The target is a RelE/ParE family toxin from a type II toxin-antitoxin system of unclassified Chloroflexota: MYEINLSKKVEKELKNLRRSQPKHASQVKEKIDSLAYNPRSQDSKKVITRPEYLRVDSGEYRIFYKVFDNRKEIEIYRVDPRKDAFRW

The starting binder is a nanobody: QVQLQESGGGLVMTGGSLRLSCAVSGRGGFGFAMAWFRQAPGKEREFVSGMRVRKGITYSADSVKDRFTISRDKTKNTVYLQMNSLKPEDTAVYYCAATSWTLSNGYKDPDYYSYWGQGTQVTVSS

Here is the predicted structure of the unmutated complex.
Amino acid sequence: MYEINLSKKVEKELKNLRRSQPKHASQVKEKIDSLAYNPRSQDSKKVITRPEYLRVDSGEYRIFYKVFDNRKEIEIYRVDPRKDAFRW
Amino acid sequence: QVQLQESGGGLVMTGGSLRLSCAVSGRGGFGFAMAWFRQAPGKEREFVSGMRVRKGITYSADSVKDRFTISRDKTKNTVYLQMNSLKPEDTAVYYCAATSWTLSNGYKDPDYYSYWGQGTQVTVSS
């Protein structure tokens, strides 16, 4: 099982999302939790311009992350609305 | 799915000691961060002590840091809270919680913990 590491920025973004859109925040949390058990699921895709990064979707949101197999860690770098996830 | 079961609560005199246990079972096994929270009547649930399991780093609330110690037995999938020098203000329901998240600032926030036990009552009398 992989350890999920959130940056301070992502922690704040998720806290704000819980306040404003609690159902979406719950869905995003469940998706992030699932990465601990399967970091490279069928719906996970490489970021073409930055192939060391992966992305998965949770409804209206896209989660960008990196997998460190040697230390069994995942770093969550961004959680954006899918409509705004145009740059990486 | 992770399941948590607390035990070891009870009635104890001021100055006494208790050890709470949290048995961890279910799919996925032991979480990567564990914490104890407590809730007294009419108050919000508050952080007591927590542990980053893989690195062995522990955290405690200032009000308990010299009296309570969190530990674990990996072979039994059990987390402990050793509570010494108990005071009446320690009276509460104590909850065990778990997450796979490493939290820089959020380890005191109960909303970041995905799995919770049912709670065990600790009552400290004069």

The site centres on the target's first strand, Glu3 to Leu6, flanked by helices bearing Lys8, Glu11, Arg18, Lys29 and Asp33. The binder's CDR3 loop pairs backbone to backbone with this strand, while CDR1 and CDR2 meet it near Glu3. All structures and binding effects here are computed rather than measured.

Numbering is sequential along each chain, not by an antibody scheme. Residues from 100 upward are the binder's; lower numbers are the target's unless marked otherwise.

## Mutant 1: position 112

Lysine goes in place of Tyr112, which hydrogen-bonds to the backbone of Glu11. Against the starting design, the mutant is predicted to bind far more weakly. It has no reliable placement on the target, so contacts cannot explain the loss, though Lys15 and Arg18 may repel the added charge. The start remains the working design.

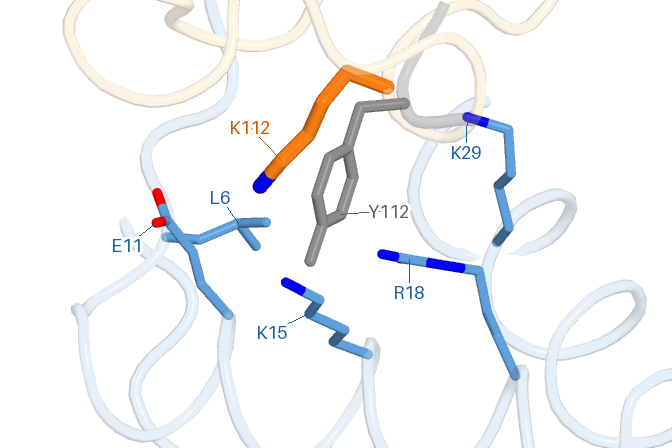
Lysine in place of Tyr112 near target Glu11, Lys15 and Arg18, with the old side chain gray, the new one orange and target residues blue. Throughout, dashed lines are the polar contacts of just the one model drawn; only those that persist from model to model count as bonds in the text.

## Mutant 2: positions 102, 104, 105 and 111

This mutant has valine in place of Thr102, lysine in place of Ser104, glutamate in place of Asn105 and glutamate in place of Asp111. Thr102 touches Glu3 and Asn5, Ser104 rests on Lys8, Asn105's backbone bonds to Glu11, and Asp111 pairs with Arg18.

Given these mutations, the mutant is expected to surpass the working design in binding, and all four are kept. Val102 preserves the strand pairing, Lys104 bonds to Leu6's backbone, and Glu105 forms a salt bridge with Lys8, while Glu111 merely rests against Arg18. The new polar contacts may explain the gain, but no single mutation can be credited.

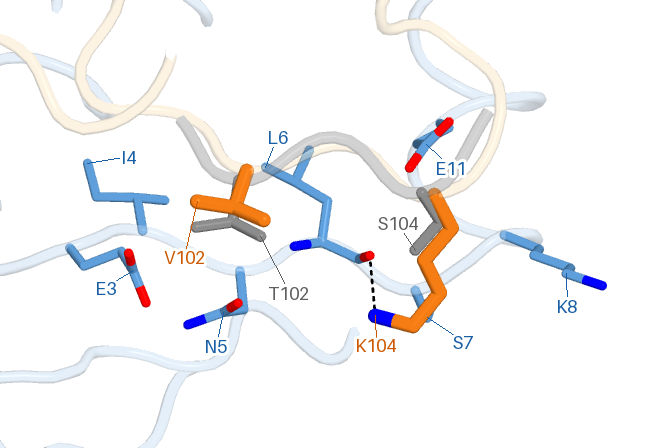
Valine in place of Thr102 and lysine in place of Ser104, beside target Glu3 to Lys8 and Glu11.

## Mutant 3: serine at 103

Serine goes in place of Leu103, which lies against Glu11. Relative to the working design, this weakens the predicted association, so leucine stays. Ser103 hydrogen-bonds to Glu11 and some contacts appear elsewhere, but Lys104 loses its hold on Leu6, Lys8 and Glu11. A larger side chain probably helps seat this stretch of loop.

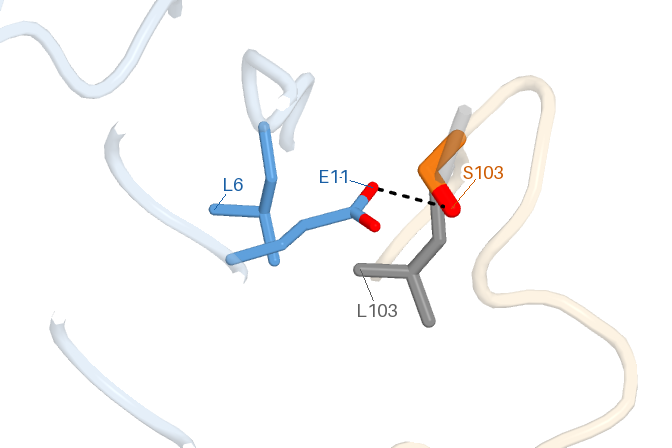
Serine in place of Leu103, with target Leu6 and Glu11.

## Mutant 4: methionine at 103

Methionine goes in place of Leu103, again beside Glu11. Compared with the working design, the mutant is predicted to bind more tightly, and it is carried forward. Met103 reaches both Leu6 and Glu11. Val102 gains a backbone bond to Leu6 as Lys104 loses its bond there, and binder Arg52 pairs with Glu3. The longer, flexible side chain may let the strands pair more fully.

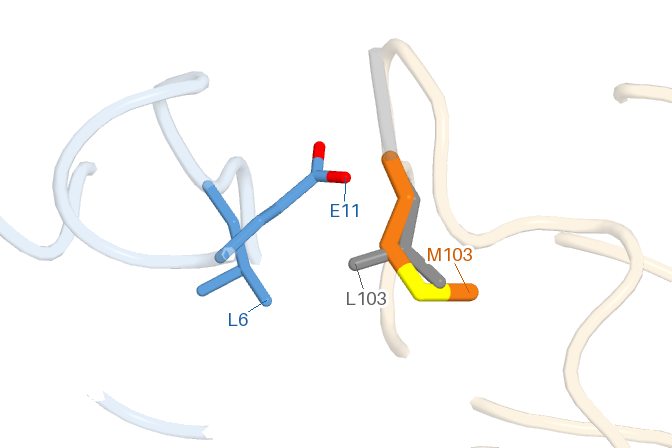
Methionine in place of Leu103, with target Leu6 and Glu11.

## Mutant 5: position 104

Glycine goes in place of Lys104, which leans on Lys8 and bonds through its backbone to Glu11. The mutant is expected to fall far short of the working design in binding, and is dropped. Gly104 keeps the backbone bond but loses the Lys8 contact. Lost packing and a floppier loop are both plausible causes.

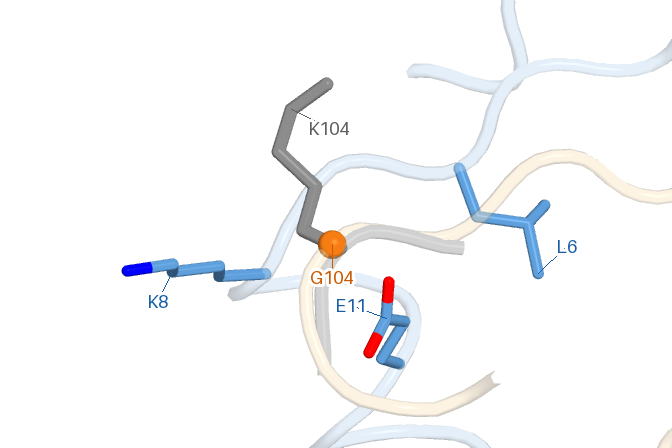
Glycine in place of Lys104, with target Leu6, Lys8 and Glu11.

## Mutant 6: positions 100, 106, 109 and 115

Here glycine stands in place of Ser100, aspartate in place of Gly106, and serine in place of both Asp109 and Tyr115. The old residues contact Ile4, Glu11, Arg18 and Tyr37, respectively.

Together, the mutations greatly weaken the modelled association, and none is kept. Asp106 pairs with Lys15 but crowds the like-charged Glu11. Ser109 only grazes Arg18, Ser115 loses Tyr37, and Ser114 releases Lys29 and Asp33. Repulsion and lost polar contacts probably both contribute.

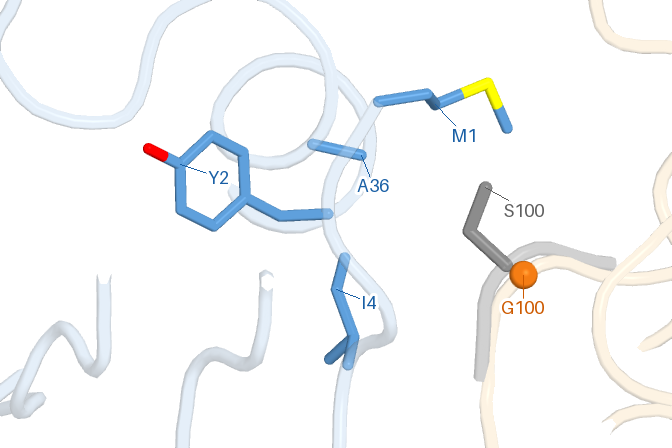
Glycine in place of Ser100, with target Met1, Tyr2, Ile4 and Ala36.

## Mutant 7: position 114

Aspartate goes in place of Ser114, which hydrogen-bonds to Lys29 and Asp33. Against the working design, the mutant is predicted to bind more tightly, and it takes over. Asp114 forms a salt bridge with Lys29, a likely source of the gain. Contacts also shift elsewhere: binder Arg52 reaches Asn5 and Glu73, while Ser100 loses its backbone bond to Ile4.

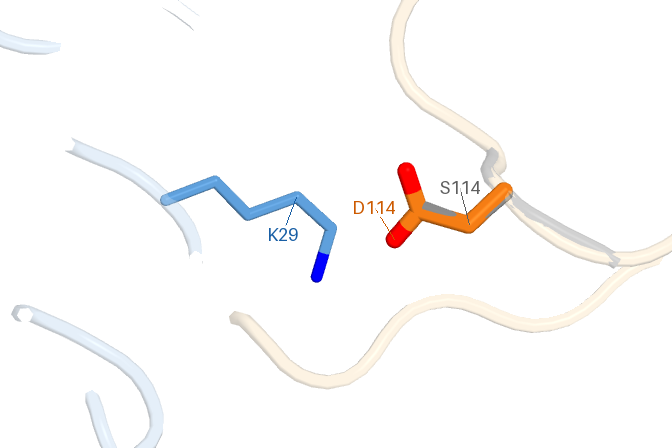
Aspartate in place of Ser114 beside target Lys29, with the old binder laid onto the new pose.

## Mutant 8: position 101

Leucine goes in place of Trp101, which nestles among Ile4, Leu6, Leu14, Lys29 and Ile32 and hydrogen-bonds to Asp33. The mutant is expected to roughly equal the working design in binding, so tryptophan stays. Leu101 touches only Ile4, Leu6 and Lys29, suggesting that covering this part of the hydrophobic patch is enough.

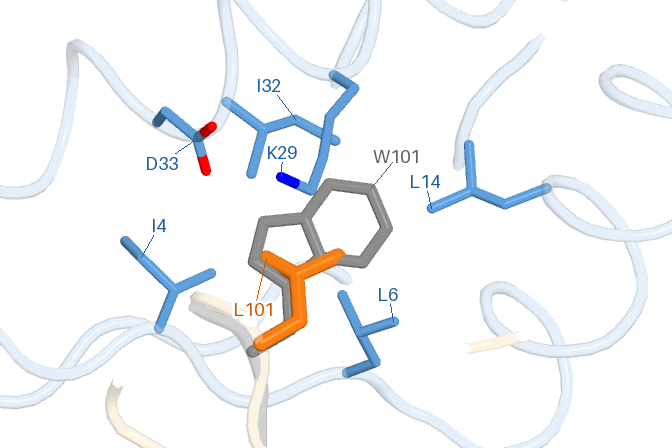
Leucine in place of Trp101, with target Ile4, Leu6, Leu14, Lys29, Ile32 and Asp33.

## Mutant 9: positions 52, 101, 104 and 114

Tyrosine goes in place of binder Arg52, which engages Glu3, Asn5 and Glu73. Glycine goes in place of Trp101 on the hydrophobic patch, Lys104 beside Lys8 and Glu75, and Asp114 at Lys29.

Relative to the working design, these mutations sharply weaken the predicted association and are discarded. No dependable bound arrangement emerges. Removing so much packing and charge pairing probably leaves too little to anchor the binder.

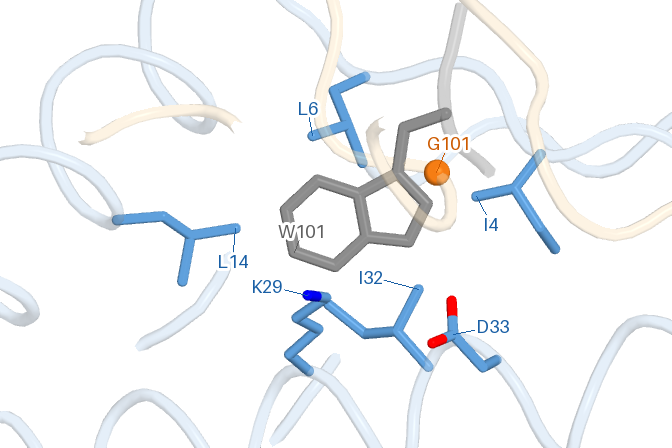
Glycine in place of Trp101, with target Ile4, Leu6, Leu14, Lys29, Ile32 and Asp33.

## Mutant 10: positions 27, 54, 102 and 111

Tyrosine goes in place of binder Arg27, which has no lasting contact, and lysine in place of binder Arg54, which bonds to the backbones of Met1 and Lys72. Aspartate also goes in place of the strand-pairing Val102, and histidine in place of Glu111, which now touches Lys15, Arg18 and Arg19.

The mutant is predicted to bind far more weakly than the working design, which stands. Its position on the target is uncertain. Repulsion between Asp102 and Glu3 is one possible cause.

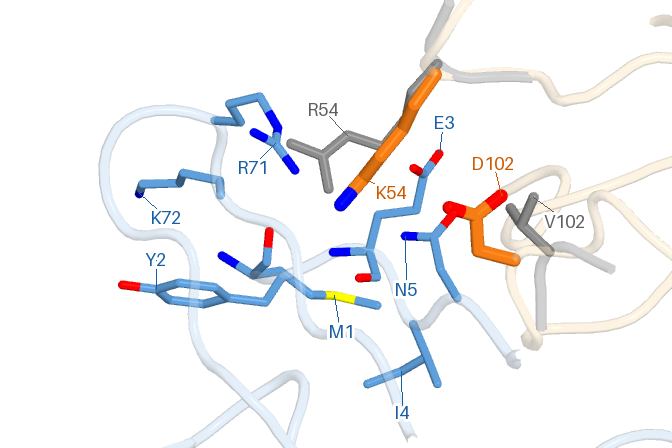
Lysine in place of binder Arg54 and aspartate in place of Val102, laid onto the earlier design's pose near target Met1, Glu3, Asn5 and Lys72.

## Mutant 11: positions 32, 103 and 105

Isoleucine goes in place of binder Phe32, which covers Met1, Tyr2 and Glu3. With it come phenylalanine in place of Met103, beside Glu11, and aspartate in place of Glu105, the partner of Lys8.

Given these mutations, binding is expected to fall well short of the working design's, and none is retained. Binder Ile32 touches only Glu3, while Phe103 meets Leu6 and Glu11 and Asp105 keeps the salt bridge. Lost packing at the target's N-terminus may matter, but the contacts do not clearly explain so large a drop.

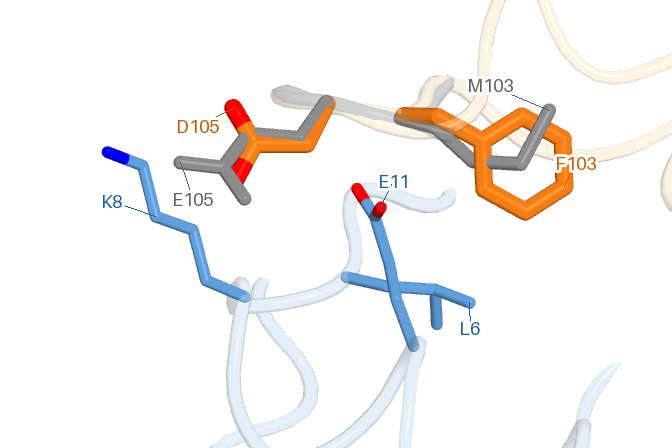
Aspartate in place of Glu105 and phenylalanine in place of Met103, with target Leu6, Lys8 and Glu11.

## Mutant 12: positions 101, 109 and 112

This mutant has leucine in place of Trp101, glutamate in place of Asp109 and asparagine in place of Tyr112. Trp101 covers the hydrophobic patch, Asp109 now pairs with Lys15, and Tyr112 touches Glu11 and Lys15.

Relative to the working design, the mutations strengthen the modelled association, and all three are kept. Leu101 touches Ile4, Leu6 and Lys29, Asn112 hydrogen-bonds to Arg18, and Met103 regains Leu6. However, Glu109 makes no lasting contact and Glu111 loses its bonds to Arg18 and Arg19. Since leucine alone is about neutral, the gain probably involves the other mutations, though the contacts leave its source unclear.

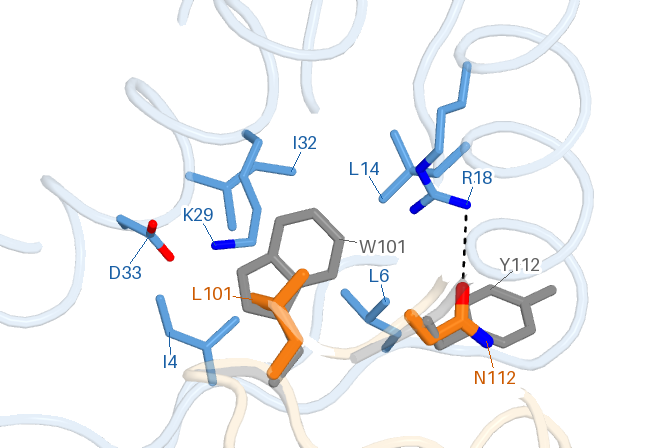
Leucine in place of Trp101 and asparagine in place of Tyr112, with target Ile4, Leu6, Arg18 and Lys29.

## Mutant 13: positions 100 and 104 to 106

Arginine goes in place of Ser100, which now bonds to Lys29 and Asp33. The turn that grips Lys8 and Glu11 takes leucine in place of Lys104, arginine in place of Glu105 and lysine in place of Gly106.

Against the working design, predicted binding is far weaker, and the mutant is set aside. It yields no trustworthy complex. The new side chains cannot preserve the salt bridges to Glu75 and Lys8, and the arginines may be repelled by Lys8 and Lys29.

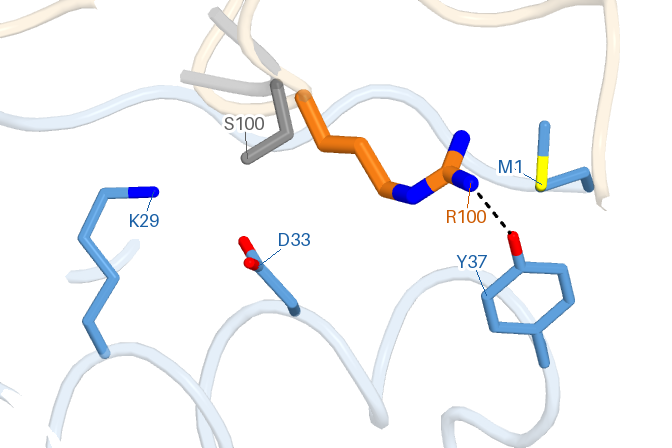
Arginine in place of Ser100, with target Met1, Lys29, Asp33 and Tyr37.

## Mutant 14: tyrosine at 103

Tyrosine goes in place of Met103, which lies against Leu6 and Glu11. The mutant is expected to bind about as well as the working design, so methionine stays. Tyr103 touches the same residues, suggesting that there is room for a ring but little to gain from it.

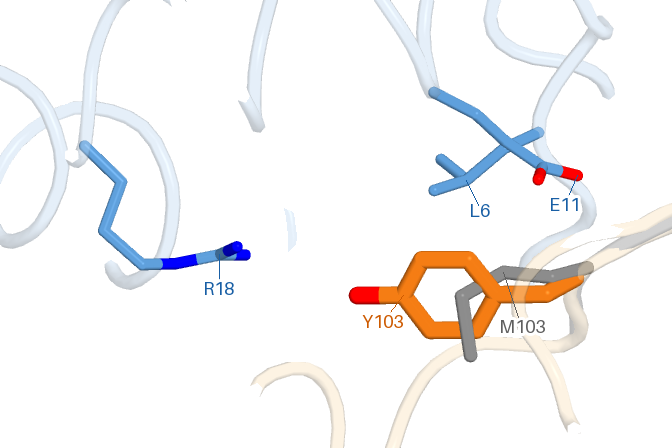
Tyrosine in place of Met103, with target Leu6, Glu11 and Arg18.

## Mutant 15: positions 102, 103 and 114

Threonine goes in place of Val102 along the target strand, asparagine in place of Met103 beside Leu6 and Glu11, and glutamine in place of Asp114 at Lys29. Relative to the working design, these mutations greatly weaken the computed association and are dropped. The mutant cannot be placed with confidence, but poorer nonpolar packing and a missing salt bridge are plausible reasons.

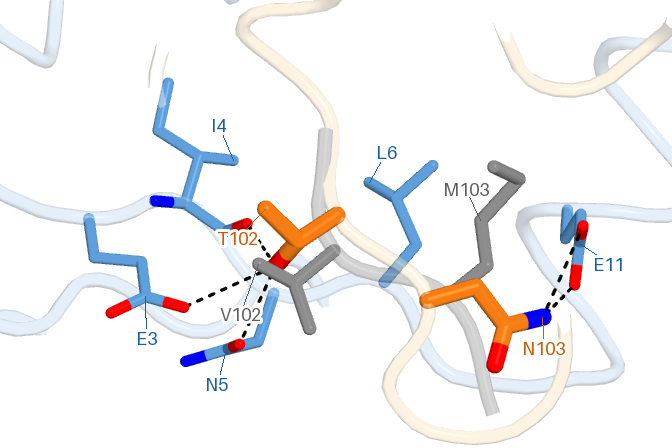
Threonine in place of Val102 and asparagine in place of Met103, with target Glu3 to Leu6 and Glu11.

## Mutant 16: position 100

Glutamate goes in place of Ser100, which hydrogen-bonds to Lys29 and Asp33. The mutant is predicted to bind more weakly than the working design, so serine stays. Glu100 loses those bonds, and both it and Asp114 sit close to Asp33. The clustered negative charges probably repel one another.

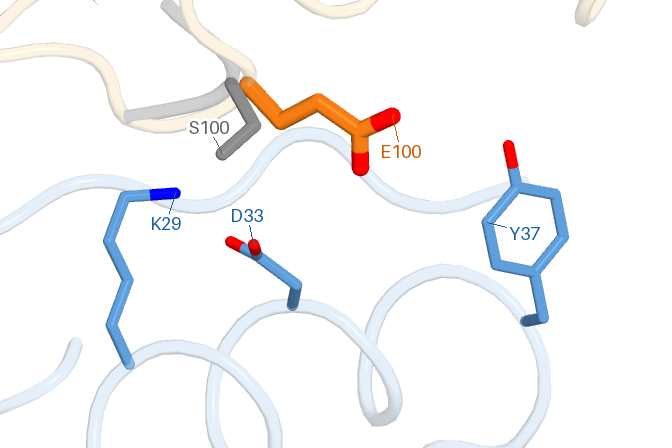
Glutamate in place of Ser100, with target Lys29, Asp33 and Tyr37.

## What the predictions favor

The best design is mutant 12, which also carries the mutations of mutants 2, 4 and 7. Its interface is modelled with confidence, and it is predicted to bind far better than the start: QVQLQESGGGLVMTGGSLRLSCAVSGRGGFGFAMAWFRQAPGKEREFVSGMRVRKGITYSADSVKDRFTISRDKTKNTVYLQMNSLKPEDTAVYYCAATSLVMKEGYKEPENYDYWGQGTQVTVSS

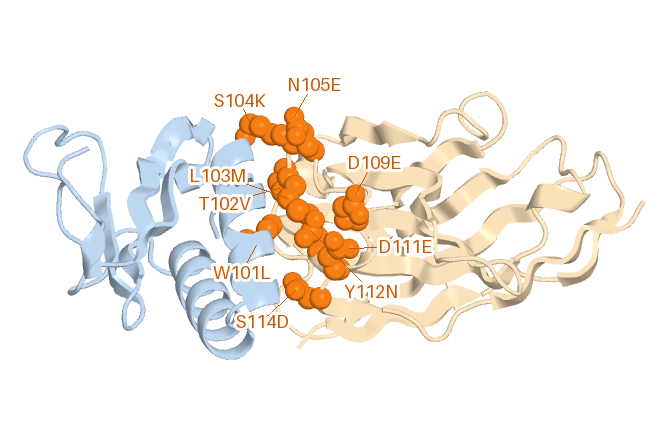
The whole final complex, with the target pale blue, the binder pale orange and side chains that differ from the start as orange spheres.

The predictions favor a CDR3 that pairs with the backbone of Ile4 and Leu6 through Val102, flanked by sizeable packing side chains: leucine or tryptophan at 101, and methionine or tyrosine at 103. Beyond these, the backbone of 104 to 106 holds Glu11.

Around this core, they favor complementary charges: Lys104 for Glu75, Glu105 for Lys8, Asp114 for Lys29, and binder Arg52 and binder Lys55 for the acidic patch of Glu3 and Glu73. Neutral Ser100 suits the mixed charges of Lys29 and Asp33, Asn112 bonds to Arg18, and binder Arg54 holds the target's backbone. Several of these preferences rest on modelled contacts or combined mutations alone.

Single mutations argue against lysine at 112, serine at 103, glycine at 104 and glutamate at 100. Combined mutations suggest, less firmly, avoiding acidic side chains right beside Glu3 or Glu11, and a basic one at 105 facing Lys8.